# Shaping a minibinder for phosphoribosyl-ATP pyrophosphatase

The binder covers a mostly helical surface of phosphoribosyl-ATP pyrophosphatase from Betaproteobacteria, where many charged side chains surround a few nonpolar ones.

Target sequence: MVSADILERLSATLASRRGSDPATSYVAKLFHKGTDEILKKVGEEAVETIMAAKDGDKLHIVREVADLWFHTLVLLEHIGLSHEDVLAELARREGISGIDEKNARKEL

Starting minibinder, 83 residues: MRPGETEEEYRRRRRRERYKRNPERYKRFARILLRYLDAAEADGGDLDDAEGSAIRILKAVAENMLARAEAVENDEDFDEFFQ

Co-folded model of the target and the binder:
Amino acid sequence: MVSADILERLSATLASRRGSDPATSYVAKLFHKGTDEILKKVGEEAVETIMAAKDGDKLHIVREVADLWFHTLVLLEHIGLSHEDVLAELARREGISGIDEKNARKEL
Amino acid sequence: MRPGETEEEYRRRRRRERYKRNPERYKRFARILLRYLDAAEADGGDLDDAEGSAIRILKAVAENMLARAEAVENDEDFDEFFQ
């Protein structure tokens, strides 16, 4: 079963690439160039996602969305956050029901 | 994905192939984006630094799309390192 484990492993990999020699990997180069270059990549992948969705090519959509997520993870690591901060926020948005779900026990 | 090809190389080759199939589509879209972003700069004389930076970044994205489309039309080895 695919789970959030991949996000955790990716974030650990990205964190390990901060401060690495920019000649050694794409991610190290992004961290070296800084925030505006990372933001440019996020914007590019968002546009590519829109284009892929308009094409209706499901595999292409998955690939572009994965690229978008990847670069958002790079952004988060660059500013001292991680996928966990985003997941906590999403859980907070569900969170009115979090206590209720535990109390209900049967809620699927 | 070809033997010995890295993930980055594979993604660049796939993107180049997409642009090559219909470069005019990408050029048209990039020009539309640039027109709207130029208009936003002109009308937004009171934009703060963050708003101005966001517009400049989005313009750079559209300009890169246009450059890629032109490169494939001219059969150029445009290197898009650090996309």

Binder helix 1 faces the target's acidic E45, E48, E64 and D67. Helix 2 rests on target V47 and M51, and helix 3 runs along the target from L39 to V47. All structures and changes in binding described here are predicted, not measured. Each round mutates the current lead, which at first is the starting design.

## Round 1: Y19->D / N64->D

Y19->D / N64->D comes out behind in the prediction. Binder Y19 and N64 hydrogen-bond to target E48 and E44, respectively. The mutant cannot be placed reliably, but aspartates facing those glutamates would plausibly be repelled.

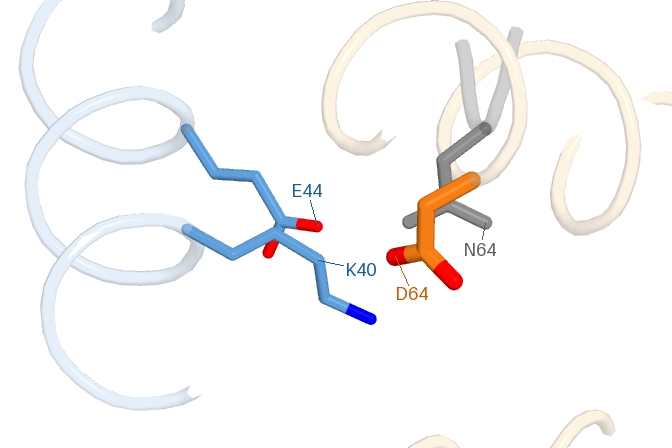
N64->D beside target K40 and E44, with the old side chain gray, the new one orange and target residues blue. Throughout, dashed lines are the polar contacts of just the one model drawn; the text goes by what most predictions agree on, which may be fewer bonds.

## Round 2: R15->K / F29->V / E80->K

R15->K / F29->V / E80->K ranks about level with the current lead and is not kept. In the lead, R15 forms a salt bridge with target E45, F29 rests against target V47, and E80 has no consistent partner. Lysine preserves the charge at 15 and valine shrinks position 29, but their new contacts are uncertain.

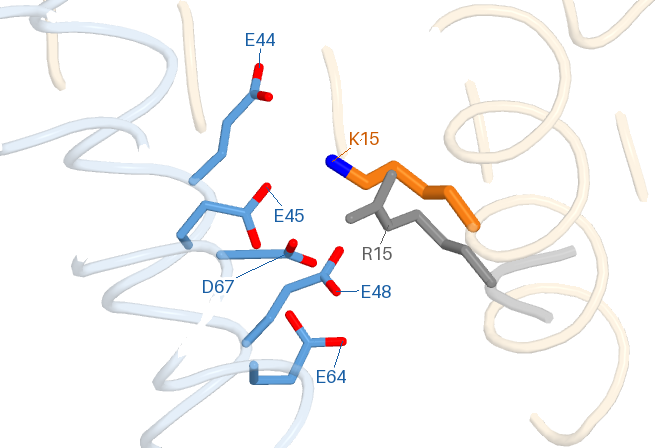
R15->K among target E44, E45, E48, E64 and D67.

## Round 3: R15->E / V61->T

Predicted binding is weaker with R15->E / V61->T. No dependable structure emerges, but the old contacts suggest two costs. Glutamate reverses the charge that paired with target E45, and threonine puts a hydroxyl where binder V61 fits against target K40, G43 and E44.

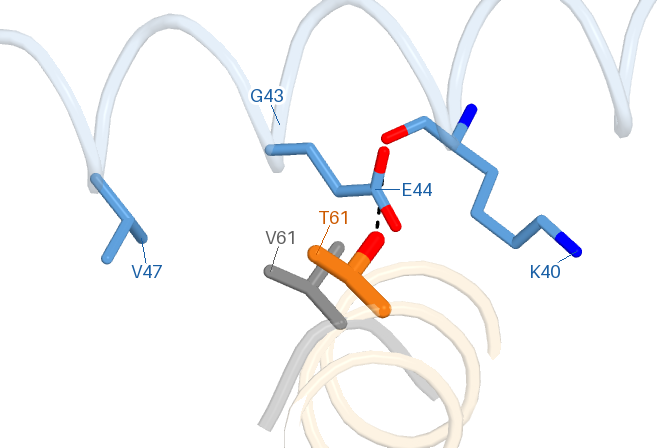
V61->T with target K40, G43, E44 and V47.

## Round 4: R14->I / I57->L

R14->I / I57->L leaves predicted binding about the same, so the lead stays. The first mutation removes a positive charge near target R63, and the second reshapes the nonpolar side chain touching target L39. The mutant's placement is unresolved, so any relief of repulsion is conjecture.

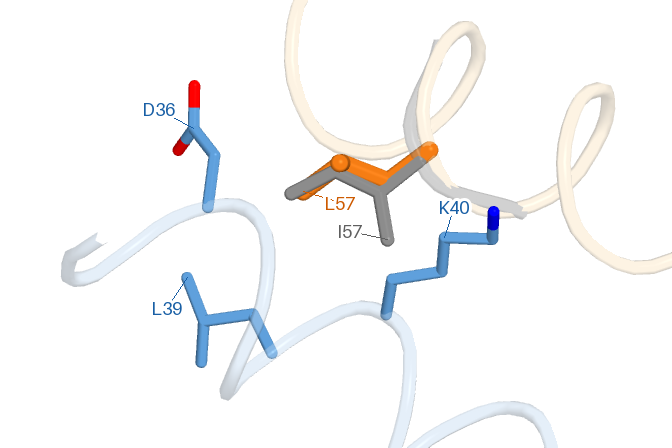
I57->L near target D36, L39 and K40.

## Round 5: E8->L / I57->W

E8->L / I57->W is predicted to destabilize the complex. Binder E8 lies against target Y26, and binder I57 against target L39. Tryptophan may be too bulky, or losing the glutamate may hurt; without a trustworthy structure, the cause stays open.

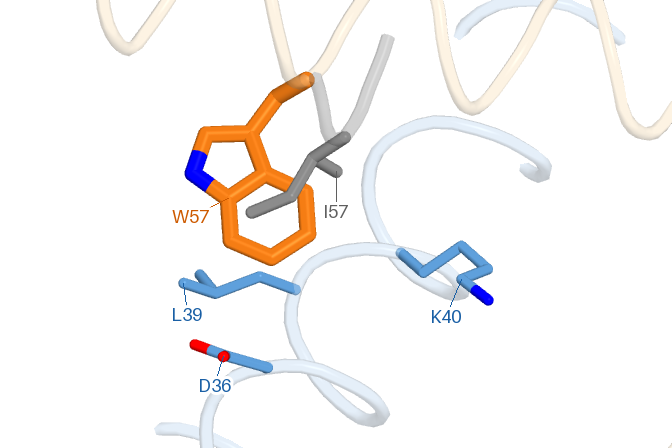
I57->W beside target D36, L39 and K40.

## Round 6: R11->S / R18->F / R68->K

R11->S / R18->F / R68->K roughly ties with the lead and is set aside. Binder S11 loses the salt bridge to target D67, which binder R15 picks up. F18 gives up bridges to target E48 and E64 and leans on target D57 and H60, while binder K68 pairs with target E48 instead of E44. Binder N64 also loses its hydrogen bond, and A60 meets target K40. The gains and losses seem to cancel.

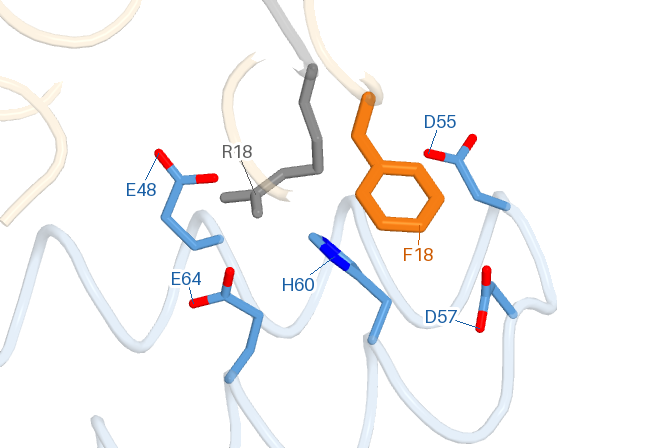
R18->F with target E48, D55, D57, H60 and E64.

## Round 7: R11->N / I57->V

With R11->N / I57->V, predicted binding is essentially unchanged, and the lead stands. Asparagine lacks the charge that paired with target D67, and valine trims the side chain touching target L39. The new geometry is too uncertain to explain this tolerance.

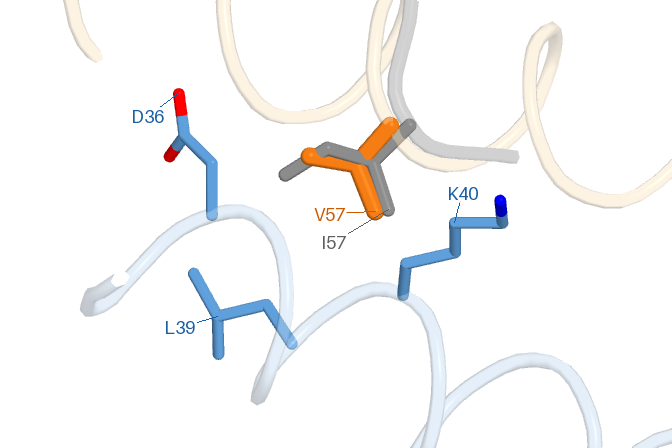
I57->V next to target D36, L39 and K40.

## Round 8: R15->I / V61->R

The R15->I / V61->R mutant is expected to be a weaker binder. Its position on the target is unclear. Isoleucine cannot keep the salt bridge to target E45, however, and arginine may not fit where valine sits against target G43.

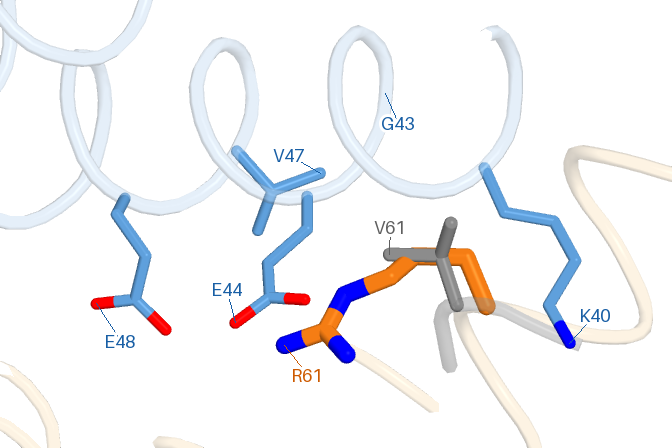
V61->R with target K40, G43, E44, V47 and E48.

## Round 9: R11->Y / R15->K

R11->Y / R15->K ranks higher and becomes the current lead. In place of a salt bridge to target D67, binder Y11 lies against target K41, E45, D67 and H71 and hydrogen-bonds to K41 and E45. Binder K15 keeps the bridge to target E45 and adds E64. Elsewhere, binder R14 takes over target D67 and binder E80 pairs with target K41, while Y10 loses its bond to target R63.

Tyrosine offers both a broad ring and a hydroxyl, which may explain why serine and asparagine brought no similar gain. No variant isolates its effect, though.

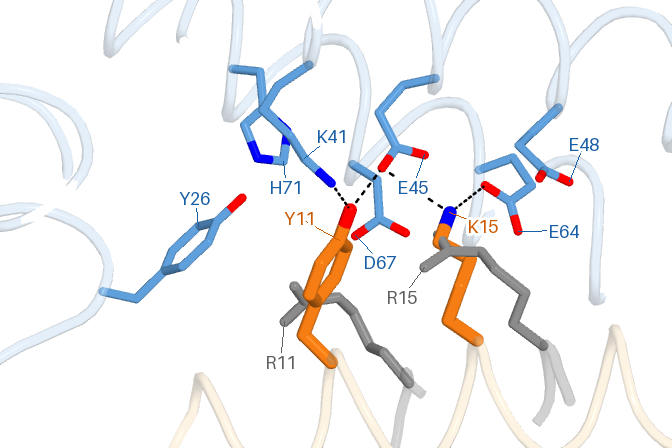
R11->Y / R15->K among target Y26, K41, E45, E48, E64, D67 and H71.

## Round 10: Y19->F / R56->Y / R68->A

Y19->F / R56->Y / R68->A ranks lower than the new lead. Binder F19 lacks the hydroxyl that bonded to target E48, although the binder's own Y26 steps in. A68 loses the salt bridge to target E44, and binder E80 parts from target K41. Position 56 has no lasting contact either way, so the lost polar interactions are the likelier cause.

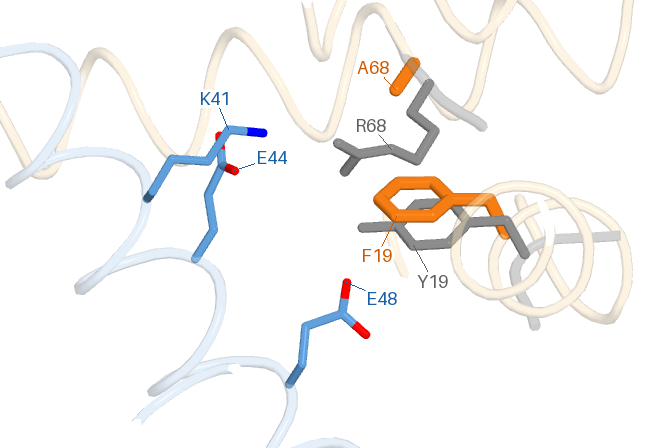
R68->A / Y19->F with target K41, E44 and E48.

## Round 11: V61->F / E80->K

Predicted binding is far weaker with V61->F / E80->K, and no reliable structure results. Lysine reverses the charge that paired with target K41, and phenylalanine probably crowds the helix at target G43. Glycine leaves a shallow spot that lets helices approach closely, which would suit valine better than a large or polar replacement.

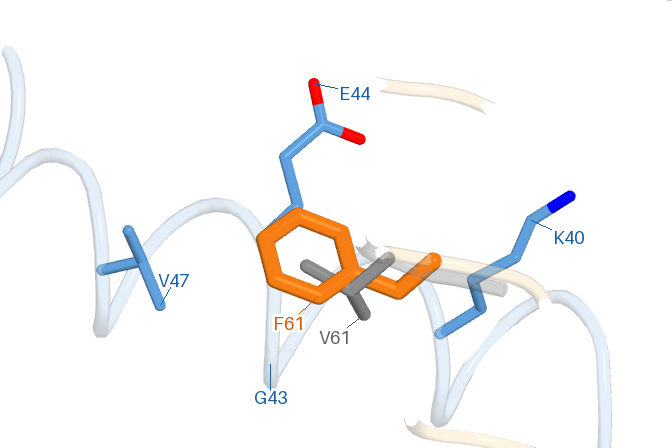
V61->F beside target K40, G43, E44 and V47.

## Round 12: E8->V / E80->R

E8->V / E80->R falls behind in the prediction. Binder V8 still touches target Y26 but loses the hydrogen bond to its backbone. R80 gives up both the salt bridge to target K41 and a backbone hydrogen bond to target K40. Its neighbor F81 also leaves target Y26 and K29, suggesting that the binder's tail loosens.

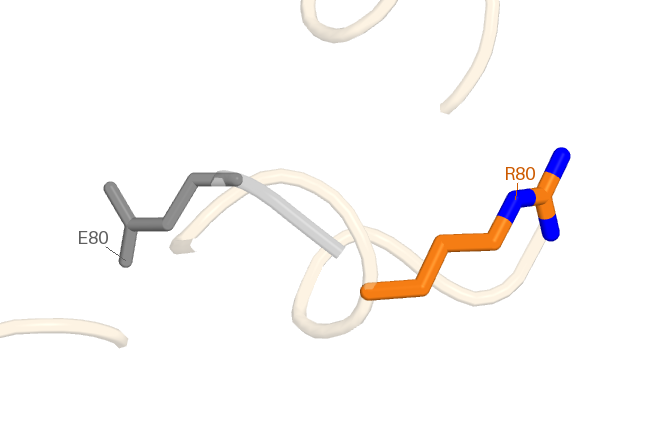
E80->R, with the old binder laid onto the new pose and no target residue close enough to draw.

## Round 13: E8->V / R14->S

E8->V / R14->S ranks far lower. The mutant's contacts cannot be assigned, but it lacks the side chains that bond to the backbone of target Y26 and pair with target D67. Replacing R14 seemed harmless in round 4, perhaps because it had not yet acquired that salt bridge.

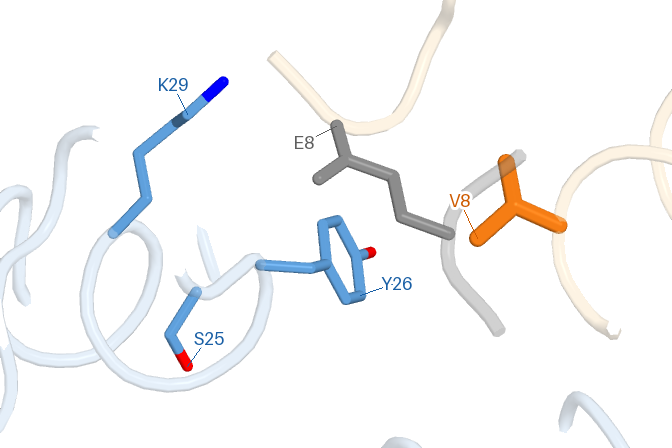
E8->V near target S25, Y26 and K29.

## Round 14: R18->N / E51->D / N64->S

R18->N / E51->D / N64->S is predicted to stabilize the complex, and all three mutations carry forward. Binder N18 keeps a hydrogen bond to target H60 and adds one to target E64. Binder S64 bonds to target K40 instead of E44, while position 51 has no regular partner before or after. The binder's Y26 also replaces Y19 in bonding to target E48. Shorter polar side chains may let the helices settle better, but the credit cannot be divided.

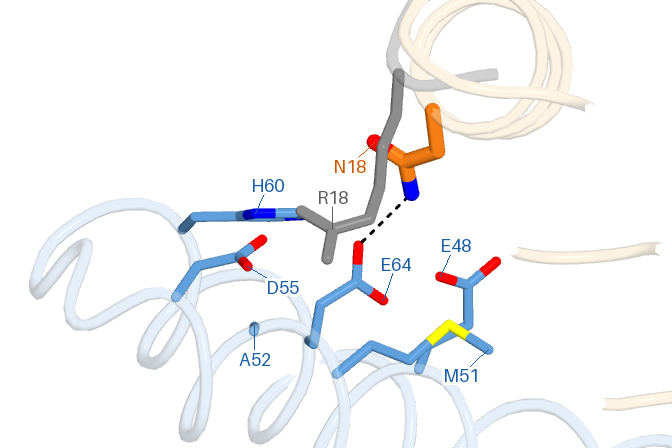
R18->N with target E48, M51, A52, D55, H60 and E64.

## Round 15: F29->V / M65->F

F29->V / M65->F comes out ahead in the prediction and takes the lead. Binder F29 rested on target M51, whereas V29 only grazes target V47 and M51. Binder F65 keeps methionine's contact with target V47 and extends over E44, and binder K15 gains a bridge to target E48. One ring leaving may make room for the other; in round 2, F29->V came with different partners and no gain.

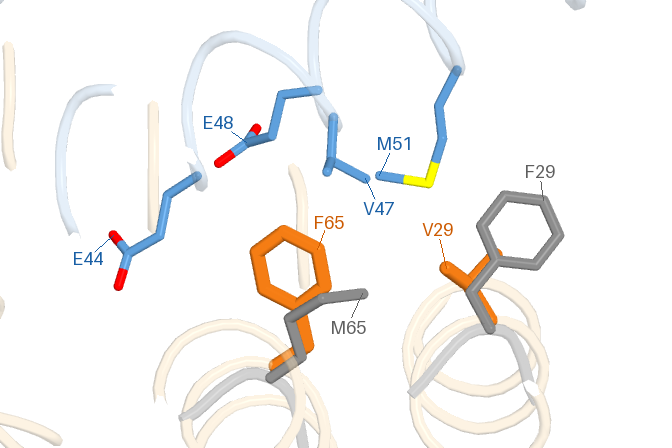
M65->F / F29->V beside target E44, V47, E48 and M51.

## Round 16: R68->K / F82->Y

R68->K / F82->Y ranks about the same and is not adopted. Binder K68 preserves the salt bridge to target E44, and Y82 merely brushes target Y26 and K41. Binder F65 gains contact with target E48, while E80 loses its bridge to target K41. As in round 6, either positive residue appears acceptable at 68.

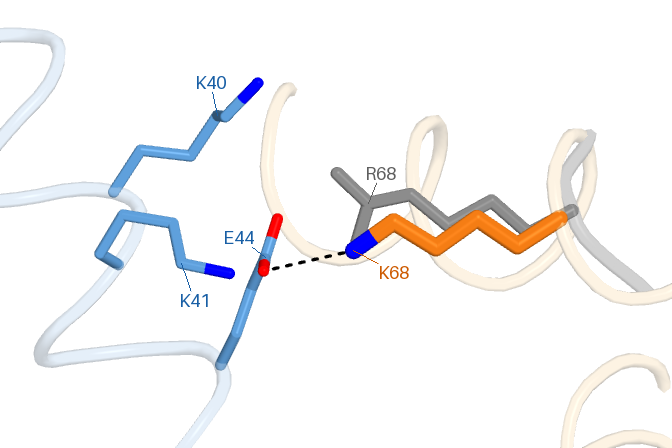
R68->K near target K40, K41 and E44.

## The resulting design

The best design is the lead from round 15, carrying R11->Y / R15->K / R18->N / F29->V / E51->D / N64->S / M65->F. Its predicted binding is far stronger than the starting design's, and its interface is modelled with confidence.

Final sequence: MRPGETEEEYYRRRKRENYKRNPERYKRVARILLRYLDAAEADGGDLDDADGSAIRILKAVAESFLARAEAVENDEDFDEFFQ

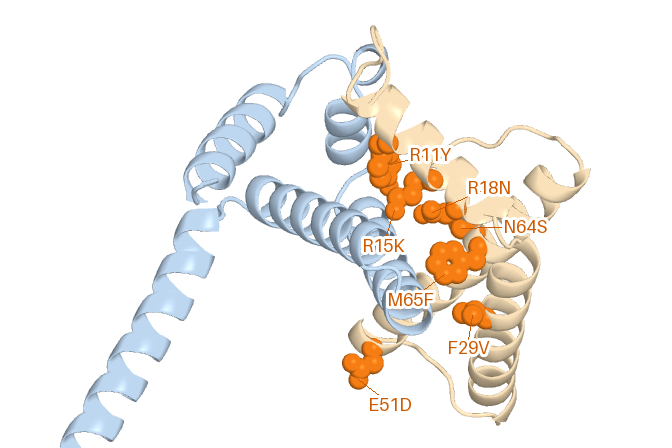
The final complex, with the target pale blue, the binder pale orange and side chains that differ from the start as orange spheres.

## What this target wants

Because the mutations came in groups, these preferences are inferences. On binder helix 1, the predictions favor tyrosine at 11, against target Y26, D67 and H71, and positive residues at 14 and 15 for the acidic cluster. They also favor hydrogen-bonding side chains at either side: glutamate at 8 for the backbone of target Y26, and asparagine at 18 for target E48, H60 and E64.

On helix 2, binder R25 and Y26 cover target M51. On helix 3, the predictions favor a modest aliphatic residue at 57, valine at 61 over target G43, a small polar residue at 64, and phenylalanine at 65 over target V47, paired with a small residue at 29. Binder position 68 suits a positive charge for target E44, and position 80 a negative one for target K41.

The predictions argue against acids facing the target's glutamates, bulk at 57 or 61, a polar residue at 61, and removing or reversing the charges at 8, 14, 68 and 80 once they have partners.